# Designing a nanobody against citrate lyase acyl carrier protein

The target is citrate lyase acyl carrier protein from Bacillota.

Target sequence: MNRPIKTGSAGTLESNDCLVTIEVNSDDSVIIHLESVVKARFGKQIELTIKETCEQLNLVGAIVSVNDKGALDFTIKARVETAVKRSL

Starting nanobody, numbered sequentially along its chain: QVQLQESGGGLVQAGGSLRLSCAASGSDLFFGNMGWYRQAPGKEREFVAGISVAGRTDYADSVKGRFTISRDNAKNTVYLQMNSLKPEDTAVYYCAVRDSRSYSPTLDGEGVYDYWGQGTQVTVSS

Predicted starting complex, target first:
């Protein structure tokens, strides 16, 4: 189980990137907040990618905020992974 | 609004099989945790099986080895394959889903789930 003890972040708000911030949550659930320039068309798929990545990292007790500027799925996964590591 | 449509219930002889399906619909949602509960007449509703977004599963001891939960994230659908059915499996089966904006590491708490189906009757005759 990986539980954040501090805020961690990764990525940027530049085109084709995303900014990921991981904050401590008061219970064991993982809450996902997504903003994306392509949210109307791809928001469901991006949320699934974020949730799957977080669960594969064994993340618990976190608030995950992602601000996506058109990043590829691989980039989103990488930013989430790095932000989680920086929150531990 | 989230809408849950259950199917696959019915009457079956002991030793038989049924496959339950529950399609969850609503604008813009992929769900977090999904699960199945059941309630027999005169009893409290009990956990049967749960599945996480990434496919991790948990089962009530009474159904382990006989029931298999699975999900199709593209269709927002959760399934329960029920094999080697026994008369004590007779109950109304409910699907349950967690809101798309979160997931819980716990699969077997009723508080994990935000939306519940209307139930489908499963009757196992001896």
């Amino acid at each position: 189980m990986n539980r954040p003890i501090k805020t961690g972040s990764a990525g940027t708000l530049e085109s084709n990137d995303c900014l990921v911030t991981i904050e401590v949550n008061s219970d064991d659930s993982v809450i996902i907040h997504l903003e994306s320039v392509v949210k109307a068309r791809f928001g469901k798929q991006i949320e699934l990618t974020i949730k799957e990545t977080c669960e594969q990292l064994n993340l618990v007790g976190a608030i995950v905020s992602v601000n996506d500027k058109g990043a590829l799925d691989f980039t989103i996964k990488a930013r989430v992974e790095t932000a989680v590591k920086r929150s531990l | 609004q989230v809408q849950l449509q259950e199917s696959g219930g019915g009457l079956v002889q002991a030793g038989g099989s049924l496959r339950l399906s529950c399609a969850a619909s609503g604008s813009d949602l992929f769900f977090g945790n999904m699960g199945w509960y059941r309630q027999a007449p005169g009893k409290e509703r009990e956990f049967v099986a749960g599945i996480s977004v990434a496919g991790r599963t948990d089962y009530a001891d009474s159904v382990k080895g006989r029931f298999t939960i699975s999900r199709d994230n593209a269709k927002n659908t959760v399934y329960l394959q029920m094999n080697s059915l026994k008369p004590e499996d007779t109950a109304v089966y409910y699907c349950a889903v967690r809101d798309s904006r979160s997931y819980s590491p716990t699969l077997d708490g009723e508080g994990v789930y935000d939306y519940w189906g209307q139930g489908t009757q499963v009757t196992v005759s001896s």

Every structure and binding outcome here is computed, and none is measured.

## Candidate 1: S27Q

Can the binder swap S27Q be regarded as beneficial for engaging the target? No, it is predicted to be highly detrimental relative to the parent sequence, meaning the best design so far. The binder's S27, in CDR1, has no steady target contact, yet glutamine leaves the binder without a reliable pose. The contacts do not explain this loss.

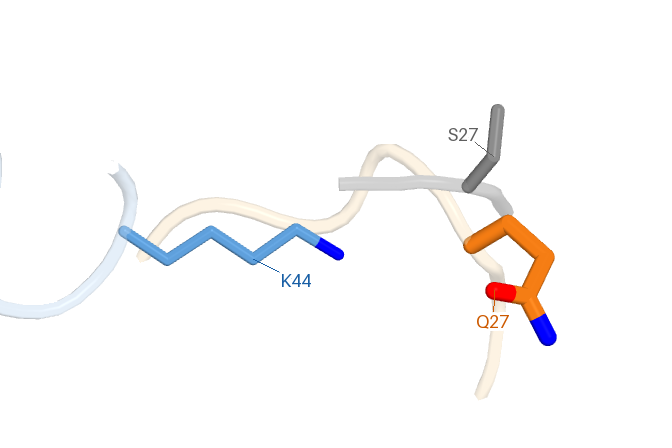
S27Q near the target's K44, with the old side chain gray, the new one orange and target residues blue. Here and below, any dashes link polar atoms that lie close in one sampled model; the text follows the consensus of the predictions, so the two can differ.

## Candidate 2: R98I/S100I

Is binding preserved in the R98I/S100I variant? No, predicted binding is greatly reduced. In the binder's CDR3, R98 grazes the target's S29, and the S100 backbone hydrogen-bonds to the target's K51. Branched, nonpolar side chains may suit these polar surroundings poorly, but neither swap can be blamed alone.

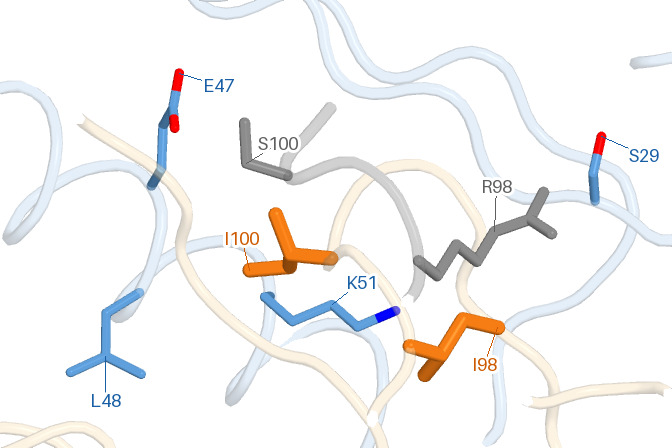
R98I/S100I with the target's S29, E47, L48 and K51.

## Candidate 3: S102T

Imagine a binder that differs from the parent sequence only by S102T. How would its affinity compare? Its predicted affinity is far lower. The binder's S102, in CDR3, rests against I31 on a target strand. Threonine keeps the hydroxyl and adds only a methyl group, so the loss of a convincing complex suggests there is little spare room.

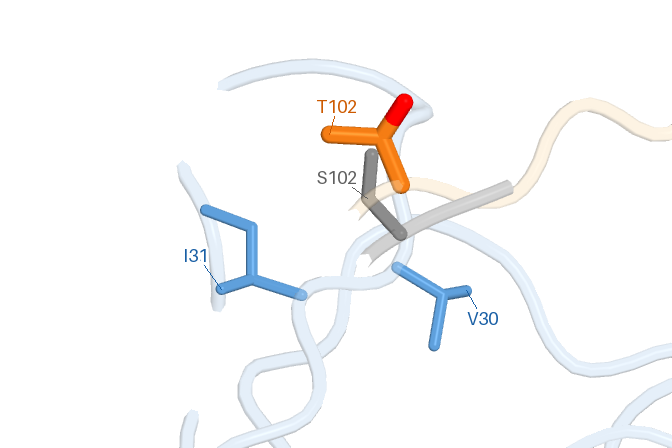
S102T beside the target's V30 and I31.

## Candidate 4: S27Y

Is S27Y likely to make the binder stickier? No, it is expected to be much less sticky. As with glutamine, no steady contact of the binder's S27 is at stake. Larger side chains may disturb the shape of CDR1, though the contacts offer no evidence.

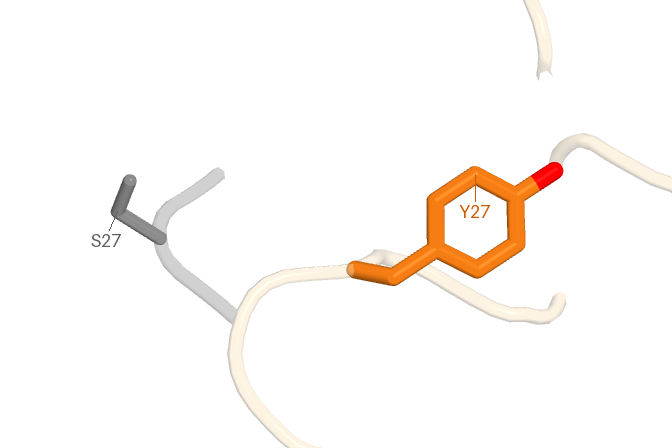
S27Y laid onto the parent's pose, with no target residue close enough to draw.

## Candidate 5: G26K/S52H

Does G26K/S52H clear the bar set by the parent sequence? No, it is predicted to fall far short. The binder's G26, in CDR1, makes no lasting contact, while its S52, in CDR2, hydrogen-bonds to E55 on a target helix. A histidine ring may not fit where that small hydroxyl sits, although losing glycine's flexibility could also matter.

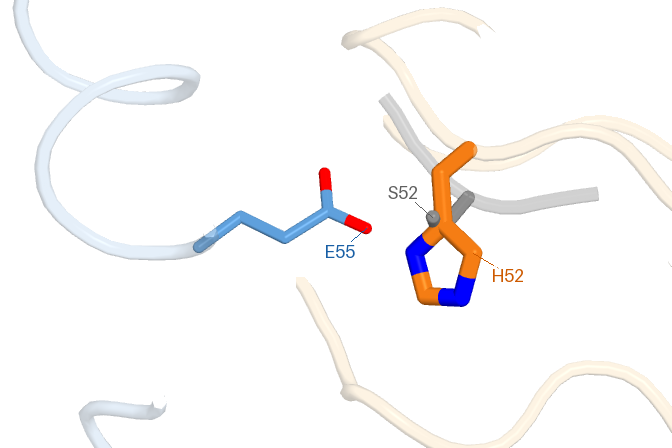
The S52H swap beside the target's E55.

## Candidate 6: G111S

Can G111S be considered helpful for engaging the target? Yes, it is predicted to be beneficial, and it joins the parent sequence. Neither glycine nor serine at this CDR3 position touches the target consistently, so contacts do not account for the gain. The less flexible serine may help the loop hold its shape.

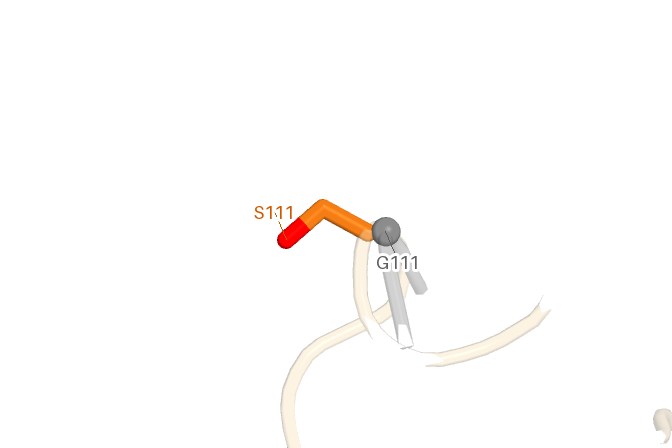
G111S, with no target residue near enough to show.

## Candidate 7: S52H/A54N

Does the S52H/A54N variant preserve binding? No, computed binding drops sharply. Both CDR2 residues engage the target's E55 in the parent: S52 hydrogen-bonds to it, while A54 lies against it and bonds through its backbone. The candidate finds no dependable pose. S52H has now appeared in two losing pairs, which casts suspicion on it without isolating it.

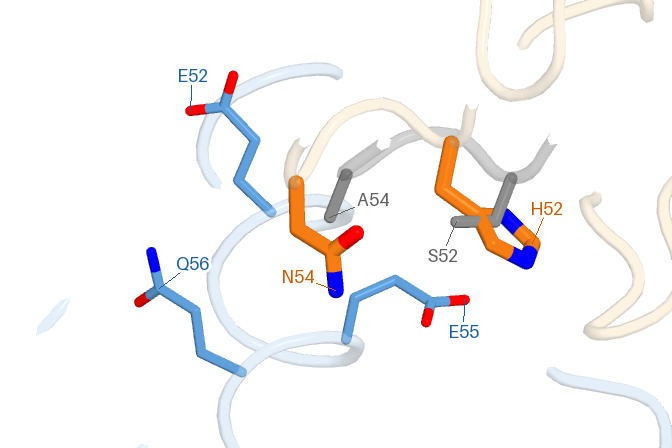
S52H/A54N with the target's E52, E55 and Q56.

## Candidate 8: S104E

Suppose the only change to the parent sequence is S104E. How would affinity compare? Modelled affinity is much lower. The binder's S104, in CDR3, only brushes S29 in a target loop. Glutamate adds length and negative charge, which may be unwelcome beside a loop that also carries the target's D28.

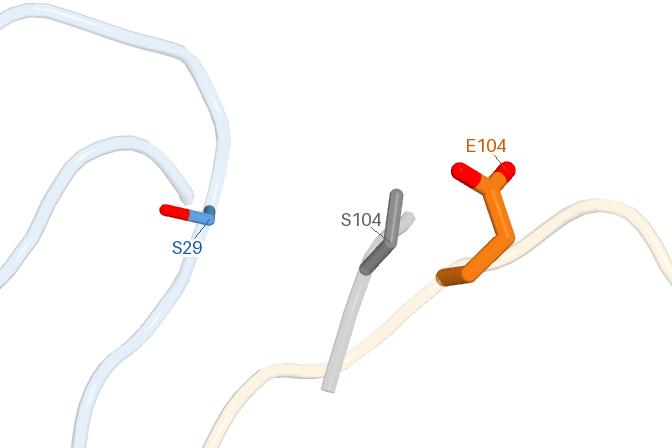
S104E next to the target's S29.

## Candidate 9: F31D

Is F31D likely to make the binder cling more tightly? No, its predicted grip is far weaker. The binder's F31, in CDR1, makes only glancing contact with the target's K51. Aspartate could in principle pair with that lysine, but no credible complex emerges. The aromatic ring may instead be needed to support the binder's own loops.

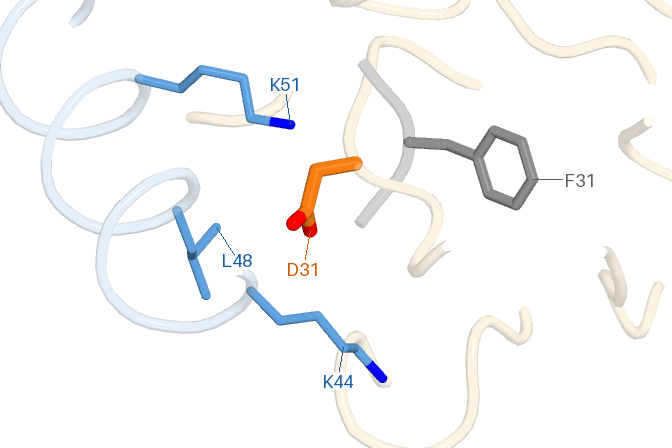
F31D overlaid on the parent's pose, with the target's K44, L48 and K51.

## Candidate 10: R101D/V112I

Is R101D/V112I at least as good as the parent sequence? Yes, it is predicted to surpass it, and both CDR3 swaps are carried forward. Binder position 101 keeps its backbone-to-backbone hydrogen bond with the target's I32, and position 112 has no steady contact before or after. The gain might come from charge or loop shape, but the unchanged contacts do not explain it, and neither swap earns the credit alone.

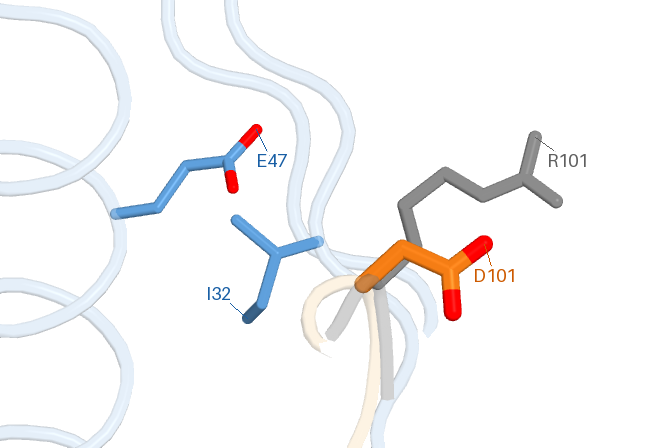
The R101D swap with the target's I32 and E47.

## Candidate 11: R98P

Does R98P benefit engagement of the target? No, it is predicted to be very harmful. The binder's R98 scarcely reaches the target's S29, so little direct contact is lost. Arginine may help organize the base of CDR3, and proline also restricts the backbone and removes its amide hydrogen.

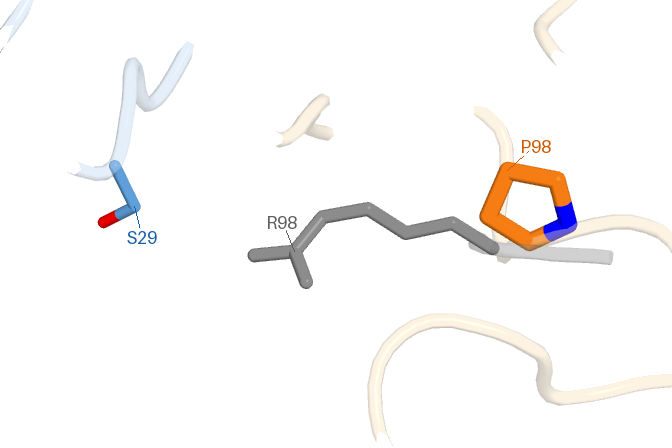
R98P near the target's S29.

## Candidate 12: A54N

Is binding preserved with A54N alone? It is predicted to be preserved and improved, so A54N enters the parent sequence. Like alanine, the binder's N54 lies against the target's E55 and bonds to it through the backbone. It adds another hydrogen bond to E55, packs against the target's E52 and bonds to that residue's backbone.

An amide can donate hydrogen bonds that a methyl group cannot, which plausibly suits this acidic stretch of helix. The result also points to S52H as the problem in candidate 7, although the parent sequence has since changed.

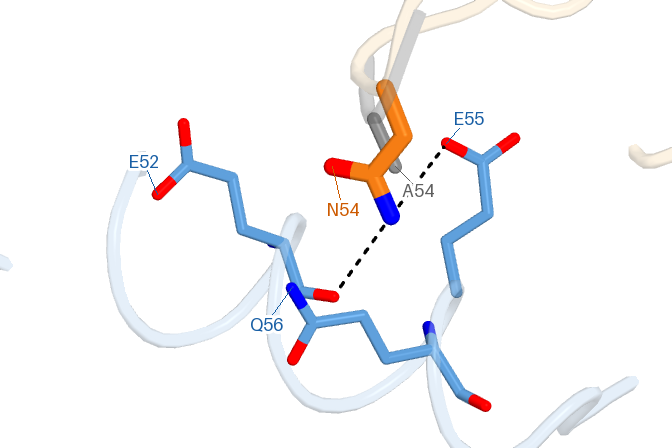
A54N with the target's E52, E55 and Q56.

## Candidate 13: Y103F

Picture the parent sequence with only Y103F added. What happens to affinity? Predicted affinity falls steeply. The binder's Y103, in CDR3, nestles among the target's V30, K51, C54 and E55 and pairs backbones with V30. Its hydroxyl hydrogen-bonds to the target backbone at C54, E55 and L59. Phenylalanine keeps the ring but lacks that hydroxyl, suggesting that these bonds anchor the complex.

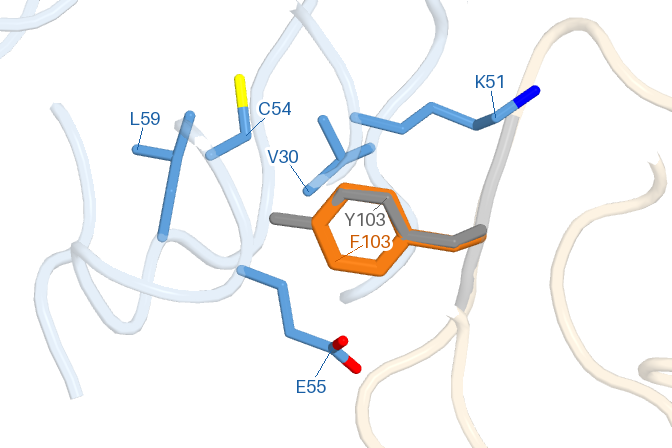
Y103F among the target's V30, K51, C54, E55 and L59.

## Candidate 14: S102Y

Would S102Y make the binder stickier? No, it is expected to be far less sticky. The binder's serine fits against the target's I31, whereas tyrosine yields no trustworthy pose. Together with S102T, this suggests that even modest extra bulk is hard to accommodate.

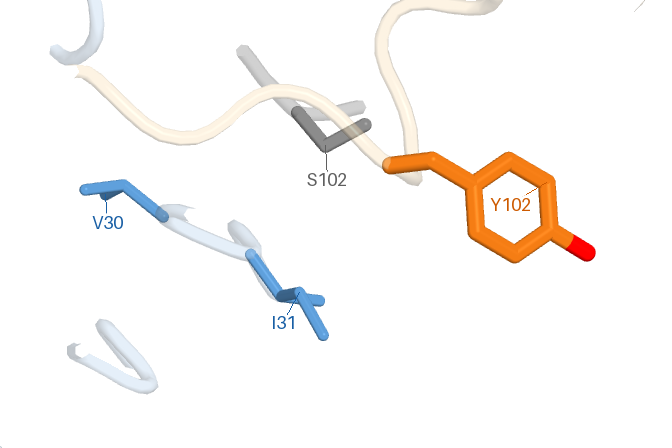
S102Y placed on the parent's pose, beside the target's V30 and I31.

## Candidate 15: G32F/R98K

Does G32F/R98K measure up to the parent sequence? No, the prediction puts it far below. The binder's G32, in CDR1, lightly touches the target's K51, and its R98 skims the target's S29. Phenylalanine may crowd the glycine site, while lysine keeps arginine's charge but not its hydrogen-bonding geometry. The two effects cannot be separated.

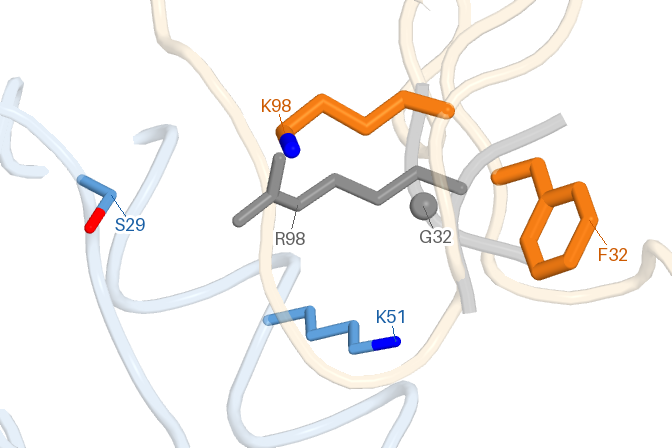
G32F/R98K with the target's S29 and K51.

## Candidate 16: S100R

Can S100R be regarded as beneficial? No, it is strongly detrimental to predicted binding. In the current parent, the binder's S100 hydrogen-bonds to the target's K44 and E47, and through its backbone to K51. Arginine might pair with E47, but it brings a long, positive side chain near both lysines. A need for a small polar residue would fit this result and the earlier pair containing S100I.

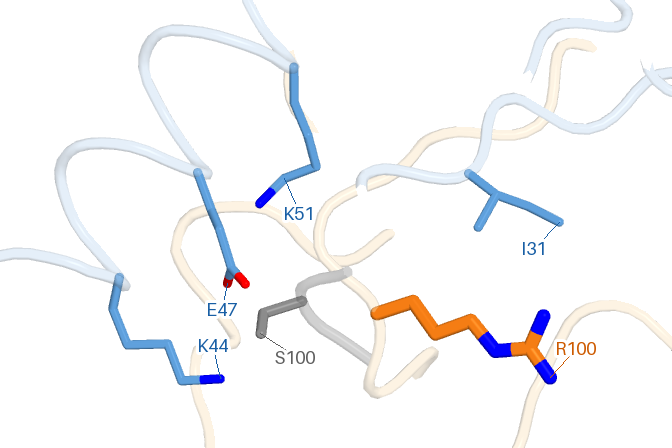
S100R laid onto the parent's pose, with the target's I31, K44, E47 and K51.

## Candidate 17: S52M/S104D

Is binding retained in S52M/S104D? No, modelled binding is severely reduced. Methionine removes the binder hydroxyl that bonds to the target's E55, and aspartate puts an acid near the target's S29. Both swaps echo earlier losses at these positions, and either could be responsible.

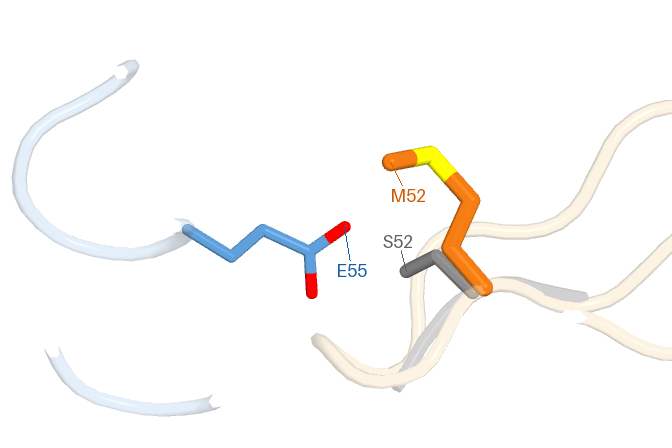
The S52M swap overlaid on the parent's pose, beside the target's E55.

## Candidate 18: F30H/D101R

Imagine changing the parent sequence only by F30H/D101R. How would affinity compare? It is predicted to be far lower. The binder's F30, in CDR1, lies across the target's K44, Q45 and L48 and bonds to K51 through its backbone. The smaller, more polar histidine may cover that patch poorly. D101R also reverses part of an earlier gain, so the cause remains unresolved.

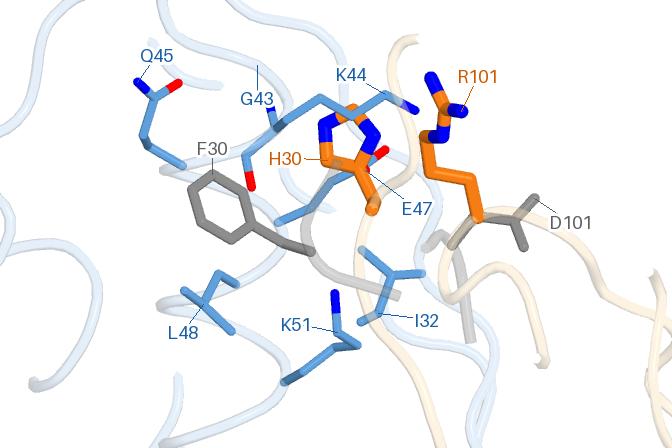
F30H/D101R on the parent's pose, with target residues including I32, K44, Q45, L48 and K51.

## What this target wants from a binder

The best design is candidate 12, which carries A54N/R101D/G111S/V112I. It is predicted to bind far better than the starting nanobody, with a confidently modelled interface.

Final sequence: QVQLQESGGGLVQAGGSLRLSCAASGSDLFFGNMGWYRQAPGKEREFVAGISVNGRTDYADSVKGRFTISRDNAKNTVYLQMNSLKPEDTAVYYCAVRDSDSYSPTLDGESIYDYWGQGTQVTVSS

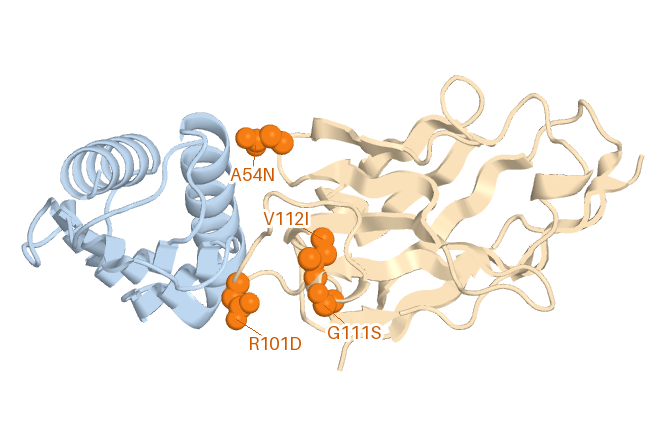
The whole final complex, with the target pale blue, the binder pale orange and the side chains changed from the start as orange spheres.

The predictions favor a binder that holds the target's helix from K44 to E55 together with the neighboring strand from V30 to I32. In CDR3, they favor tyrosine with its hydroxyl at 103 and small serines at 100 and 102. The backbones of the binder's D101 and Y103 pair with the strand, while its P105 rests on the target's D28 and V60.

In CDR2, they favor compact hydrogen-bond donors, S52 and N54, facing the target's E55, with the binder's V53 against the target's K51 and E52. In CDR1, the favored design has an acidic D28 forming a salt bridge with the target's K44, and a nonpolar ring at 30 covering the target's L48.

The predictions disfavor extra bulk at binder positions 27, 100 and 102, acids at 31 and 104, proline at 98 and, on evidence from paired swaps only, larger residues at 52. Having little target contact does not make a position safe to change. Overall, they favor keeping the existing hydrogen bonds, adding to them at the acidic end of the helix and making only modest changes in the supporting part of CDR3.